# A nanobody against adenylate kinase

A lysine, long, flexible and positively charged, ends the chain of adenylate kinase from Eubacteriales. It marks one edge of the site studied here, which also takes in the final helix, a neighbouring strand and the loop leading into that strand.

Target sequence: MKQRIHILGASGSGTTSIAKNVCSKLDYAHFDSDNYFWENTKEPFTVERNRNECLQLMQTDLTNCDKWVLSGSLSGWGDILIPKFDLVVFVYVPQEIRIERLKLREHERYSDRILLGGGDKYEDSKSFIEWAEAYDSGTRNGRSLSKHKAWLTTVKCPVIEVINYDLDNSVEQVMLAIEK

Starting nanobody: EVQLVESGGGLVQPGGSLRLSCAASGRTSSIKGMAWFRQAPGQEREFVAGIRLYDGTTLYADSVRGRFTNSRDNSKNTLYLQMNSLRAEDTAVYYCAAALYTPLNHYDDPDWYNYWGQGTLVTVSS

Numbering runs sequentially along each chain and follows no antibody scheme. The structures and binding effects described here are all computed, and however believable, none has been measured.

The nanobody engages mainly through its third binding loop, CDR3. Its Thr102 and Leu104 form backbone hydrogen bonds with the target's strand at Glu161 and Val159, while its Leu100 and Tyr101 lie against the helix. Each round changes the working design, the best found so far.

## Round 1: asparagine 114 to leucine

The nanobody's Asn114, in CDR3, only grazes the target's terminal Lys180. With leucine there, the design ranks lower and is set aside.

Leucine packs against Lys180, but the nanobody's Thr102 stops packing on Glu161 and its Trp112 leaves Ala177. The new contact may come at the price of a less well seated loop.

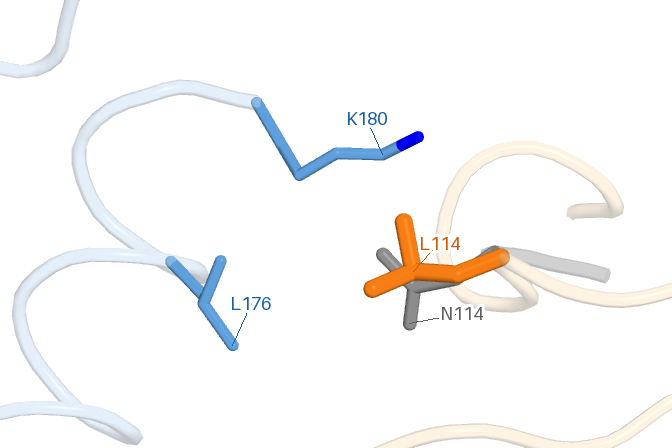
Asparagine 114 to leucine near Leu176 and Lys180, with the old side chain gray, the new one orange and target residues blue. Throughout, dashed lines are the polar contacts of just the one model drawn; the discussion ignores those that don't recur across predictions.

## Round 2: threonine 58 to leucine, histidine 106 to tyrosine

The nanobody's Thr58, in CDR2, has no lasting target contact. Its His106, in CDR3, hydrogen-bonds to the backbone of the target's Lys156 and rests on Pro158. The pair is expected to give a stronger binder, and both changes enter the working design.

Tyr106 keeps those contacts and adds Cys157, while Leu58 stays clear of the target. A larger ring covering more of the loop is a plausible reason, though neither change is tested alone.

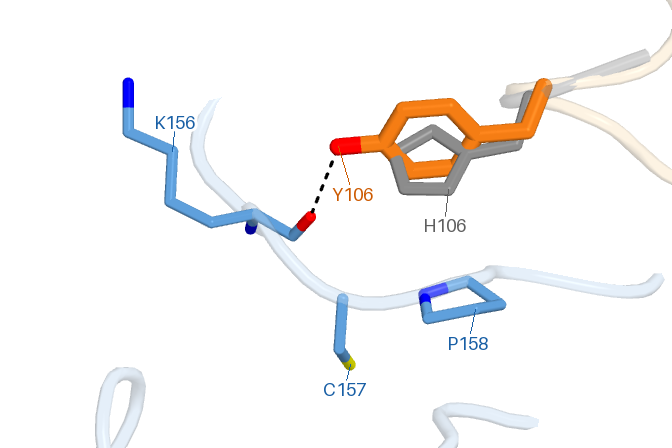
Histidine 106 to tyrosine beside the target's Lys156, Cys157 and Pro158.

## Round 3: leucine 100 to isoleucine

The nanobody's Leu100 leans on Leu176 in the target's helix. Isoleucine ranks far lower, so leucine stays.

The Leu176 contact survives, leaving the drop unexplained by contacts. Isoleucine branches closer to the backbone, which may suit this loop poorly.

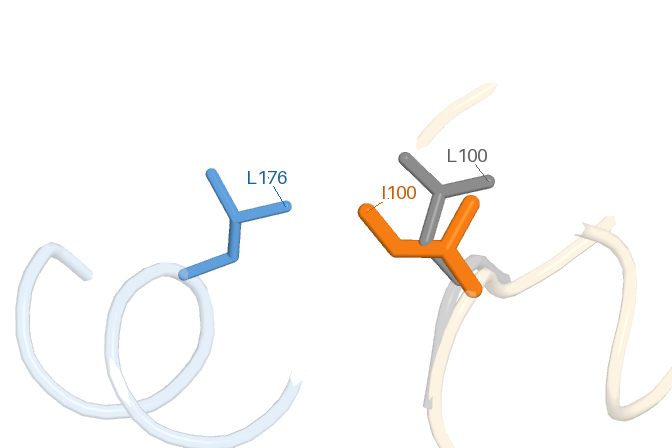
Leucine 100 to isoleucine next to the target's Leu176.

## Round 4: tyrosine 54 to leucine, tyrosine 113 to tryptophan

Tyr54, in CDR2, lies against the target's Ile163 and Tyr165, and Tyr113, in CDR3, brushes Lys180. A weaker binder is expected, and both changes are dropped.

Leu54 reaches only Ile163, Trp113 makes a backbone hydrogen bond to Lys180, and the nanobody's Lys32 loses Gln173. Lost packing may outweigh the new bond, but the two changes cannot be separated.

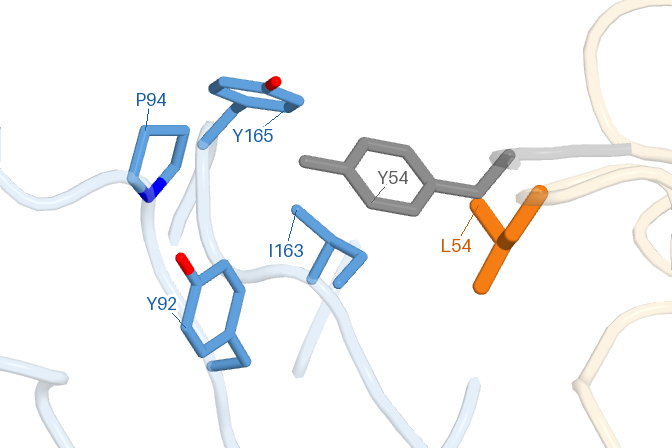
Tyrosine 54 to leucine among the target's Tyr92, Pro94, Ile163 and Tyr165.

## Round 5: tyrosine 54 to valine, asparagine 105 to valine

The nanobody's Tyr54 still touches Ile163 and Tyr165. Its Asn105, in CDR3, hydrogen-bonds to the target's backbone at Cys157 and Val159 and packs on Pro158 and Val159. The variant ranks far lower and is discarded.

No reliable bound arrangement emerges. Valine's side chain cannot hydrogen-bond as asparagine's does, which is one possible cause, although position 54 changes too.

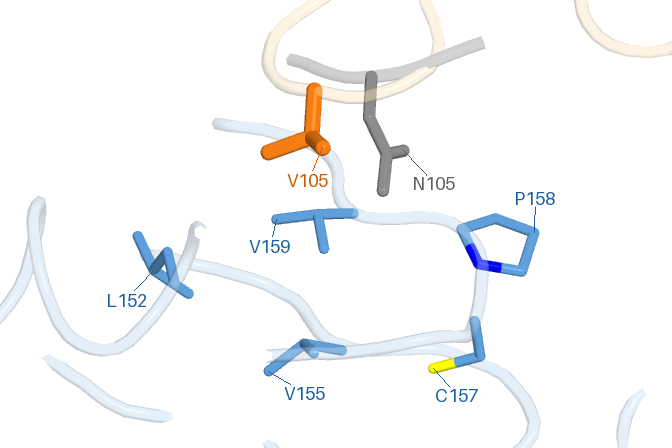
Asparagine 105 to valine near the target's Cys157, Pro158 and Val159.

## Round 6: proline 103 to leucine

Pro103, in CDR3, barely meets the target's Val159 and Ile160. Leucine ranks higher and joins the working design.

Its own contacts are just as faint, but the nanobody's Trp112 now reaches the target's Lys2. The benefit may be indirect, since removing proline's ring frees the backbone between the two residues that pair with the strand.

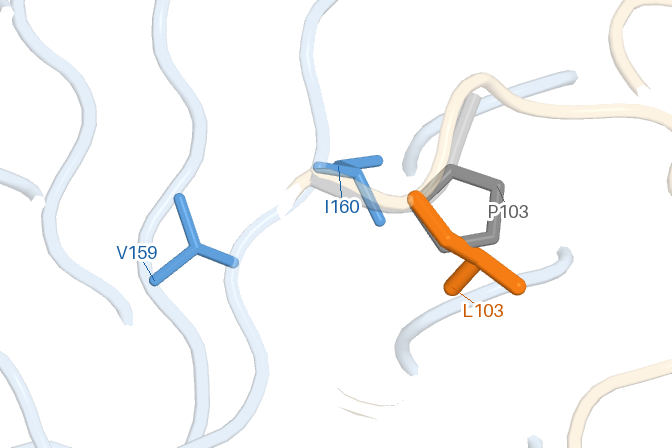
Proline 103 to leucine beside the target's Val159 and Ile160.

## Round 7: tyrosine 101 to aspartate

The nanobody's Tyr101 spans the target's strand and helix, touching Ile160, Leu176, Ala177 and Lys180. Aspartate is expected to make a much weaker binder and is not kept.

The complex cannot be placed with confidence. A short, charged side chain is probably a poor substitute for a broad ring on this largely hydrophobic patch, even with a lysine nearby.

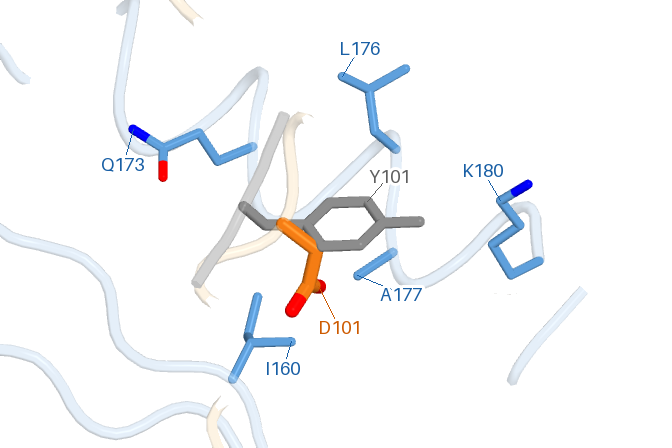
Tyrosine 101 to aspartate, laid onto the working design's pose, near the target's Ile160, Leu176, Ala177 and Lys180.

## Round 8: tyrosine 54 to asparagine

The nanobody's Tyr54 now packs only on the target's Ile163. With asparagine the ranking is about level, and tyrosine stays.

Asn54 hydrogen-bonds to the target's Glu161 instead, apparently an even trade of packing for a polar contact.

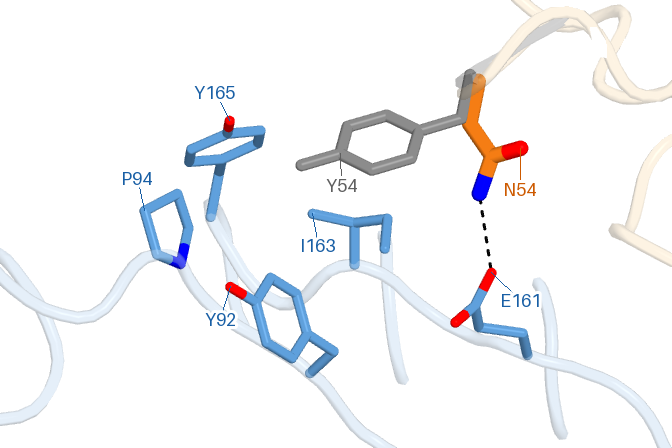
Tyrosine 54 to asparagine near the target's Glu161, Ile163 and Tyr165.

## Round 9: aspartate 111 to serine

Asp111, in CDR3, makes a backbone hydrogen bond to the target's Lys180. Serine leaves the ranking essentially unchanged and is not adopted.

It keeps that bond and adds another to Lys180, while the nanobody's Tyr101 loses touch with the lysine. The negative charge seems dispensable.

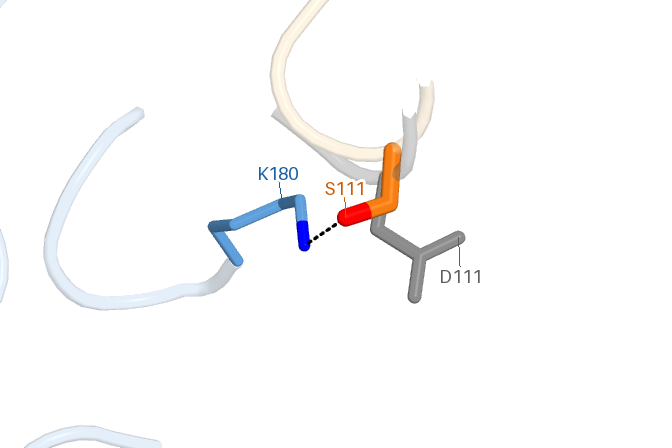
Aspartate 111 to serine beside the target's Lys180.

## Round 10: tyrosine 54 to tryptophan, aspartate 111 to alanine

The nanobody's Tyr54 rests on Ile163, and its Asp111 has the backbone bond to Lys180. Expected binding is much the same, so the working design stands.

Trp54 adds the target's Tyr92 to no evident benefit. Ala111 preserves the bond, as suits an interaction that needs no particular side chain.

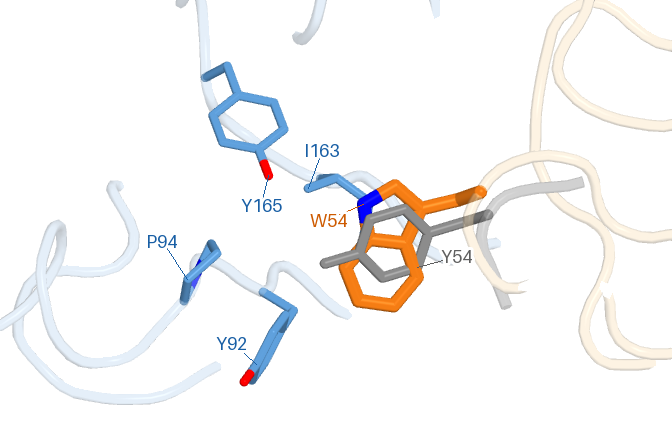
Tyrosine 54 to tryptophan among the target's Tyr92, Pro94, Ile163 and Tyr165.

## Round 11: leucine 103 to arginine, asparagine 114 to phenylalanine

The nanobody's Leu103 skims Val159 and Ile160, and its Asn114 skims Lys180. Together the changes rank far lower, and neither is kept.

Arg103 packs on the target's Pro158, and Phe114 on Leu176 and Lys180. Elsewhere in the nanobody, Tyr101 trades Lys180 for Gln173, Tyr106 gains packing on Lys156, Leu104 loses Ile160 and Trp112 loses Lys2. This suggests a shifted loop, for which either change could be responsible.

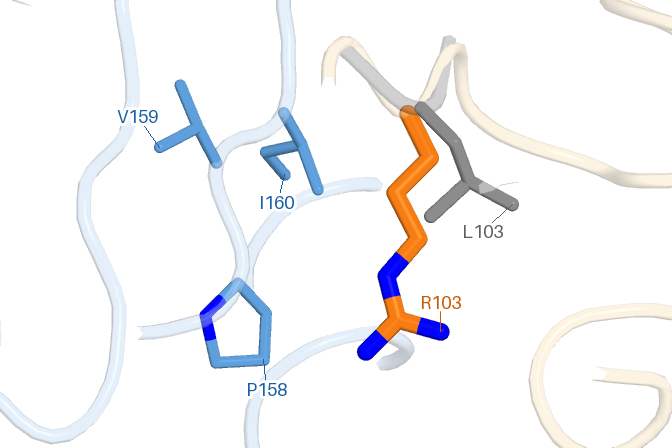
Leucine 103 to arginine beside the target's Pro158, Val159 and Ile160.

## Round 12: lysine 32 to leucine, asparagine 105 to methionine

Lys32, in CDR1, lies on the target's Gln173, while the nanobody's Asn105 bonds to the backbone of Cys157 and Val159. The result is expected to be a far weaker binder and is dropped.

Its placement is too uncertain to read contacts. Methionine lacks asparagine's amide, a likely handicap, but the change at 32 may contribute.

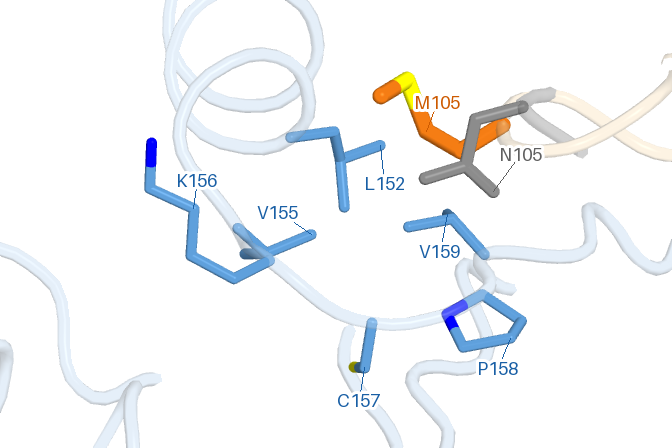
Asparagine 105 to methionine near the target's Cys157, Pro158 and Val159.

## Round 13: tryptophan 112 to aspartate

Trp112, in CDR3, covers the target's Lys2, Pro158, Ala177 and Lys180. Aspartate ranks about the same, and tryptophan remains.

Asp112 merely grazes Lys180. The nanobody's Tyr101 loses that lysine, and its Tyr106 gains packing on Lys156. Tryptophan's broad contact evidently contributes less than its size suggests.

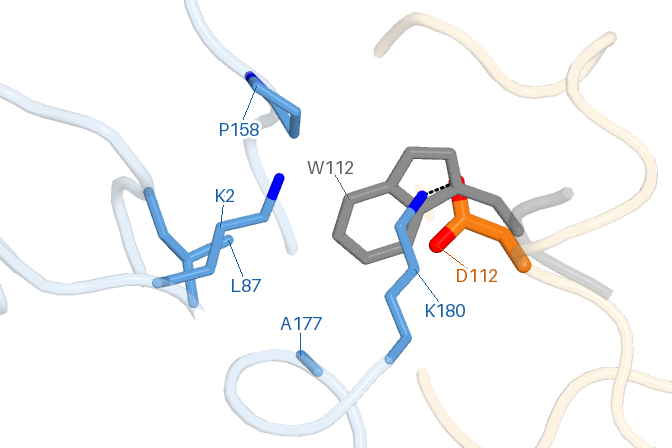
Tryptophan 112 to aspartate among the target's Lys2, Pro158, Ala177 and Lys180.

## Round 14: tryptophan 112 to tyrosine

The nanobody's Trp112 starts with the same partners. Tyrosine makes no clear difference to the ranking and is not carried forward.

Tyr112 hydrogen-bonds to the target's Lys2 and packs on Pro158 and Lys180, while the nanobody's Tyr101 again loses Lys180. Position 112 appears to accept very different chemistry.

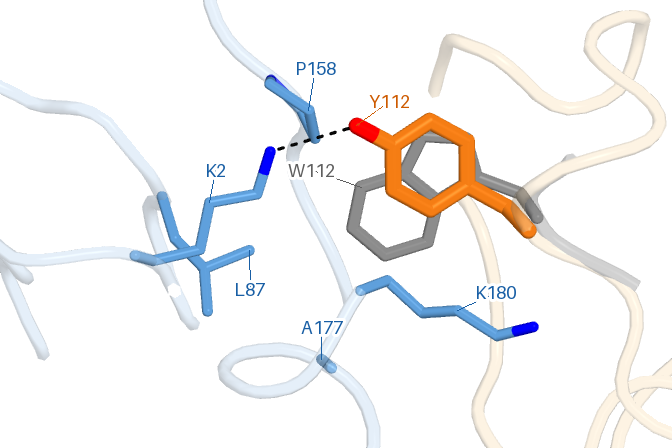
Tryptophan 112 to tyrosine among the target's Lys2, Pro158, Ala177 and Lys180.

## Round 15: tyrosine 101 to asparagine, asparagine 105 to proline

The nanobody's Tyr101 bridges Ile160 and the helix, and its Asn105 holds the backbone of Cys157 and Val159. This combination ranks far lower and is discarded.

No dependable complex is predicted. Losing either the aromatic ring or the amide could account for that, and proline also constrains the backbone.

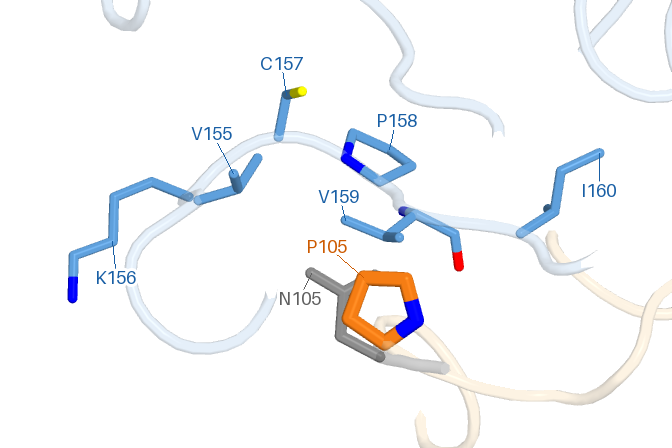
Asparagine 105 to proline, laid onto the working design's pose, near the target's Cys157, Pro158 and Val159.

## Round 16: asparagine 105 to arginine

This time the nanobody's Asn105, with its bonds to Cys157 and Val159, changes alone. A much weaker binder is expected, so asparagine stays.

Arg105 bonds to the backbone of the target's Val155, packs on Val155 and Val159, and pairs backbone to backbone with Val159. The Cys157 bond and Pro158 packing disappear, and the nanobody's Tyr101 loses Lys180. Hydrogen bonding alone seems insufficient: asparagine's short reach probably matters too.

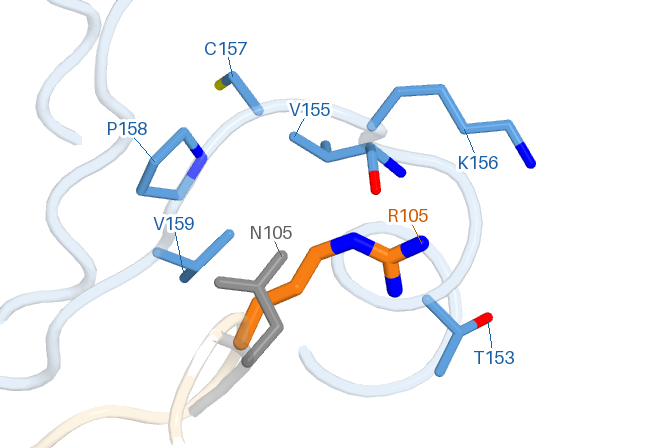
Asparagine 105 to arginine near the target's Val155, Cys157, Pro158 and Val159.

## Round 17: asparagine 105 to valine, tyrosine 106 to valine

These nanobody neighbours bond to the target's backbone at Lys156, Cys157 and Val159 and pack along Cys157 to Val159. With two valines the design ranks far lower, and both are dropped.

Val105 contacts only Val159, through packing and a backbone bond, and Val106 only Pro158. The nanobody's Tyr101 loses Ala177 and Lys180, and its Trp112 loses Lys2. Releasing the target's loop may loosen the rest of CDR3.

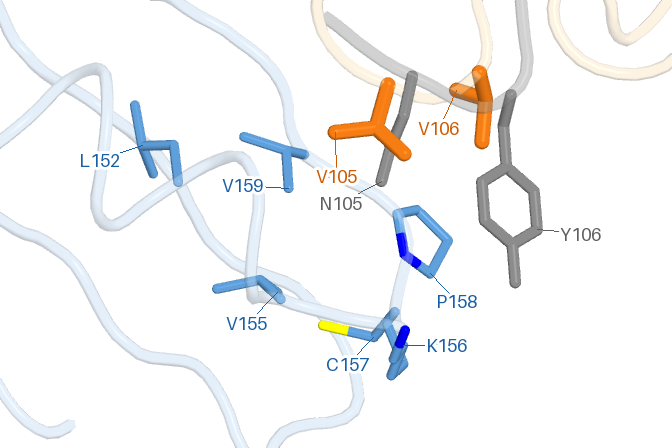
Asparagine 105 to valine and tyrosine 106 to valine beside the target's Lys156, Cys157, Pro158 and Val159.

## The final design and what the target wants

The best design overall comes from round 6 and carries threonine 58 to leucine, proline 103 to leucine and histidine 106 to tyrosine. It ranks far higher than the start, with a confidently predicted interface.

Final nanobody: EVQLVESGGGLVQPGGSLRLSCAASGRTSSIKGMAWFRQAPGQEREFVAGIRLYDGTLLYADSVRGRFTNSRDNSKNTLYLQMNSLRAEDTAVYYCAAALYTLLNYYDDPDWYNYWGQGTLVTVSS

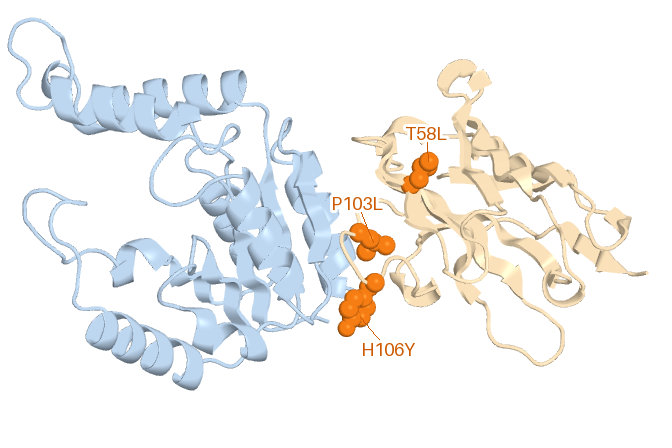
The final complex, with the target pale blue, the nanobody pale orange and side chains that differ from the start as orange spheres.

The predictions favor a CDR3 that pairs with the target's strand through Thr102 and Leu104, with leucine preferred to proline between them. Against the helix, they favor leucine at 100 and a broad ring, tyrosine, at 101. Along the target's Lys156 to Val159, they favor asparagine's compact amide at 105, since every variant lacking it ranks far lower. Tyrosine at 106 also appears to suit, though its gain comes together with leucine 58.

The nanobody's positions 111 and 112 look tolerant, and 54 accepts asparagine or, alongside alanine 111, tryptophan. The predictions argue against isoleucine at 100, aspartate at 101, replacing Asn105 and adding hydrophobic bulk at 114. Extra contacts with the target's terminal lysine bring no predicted gain in any variant that makes them.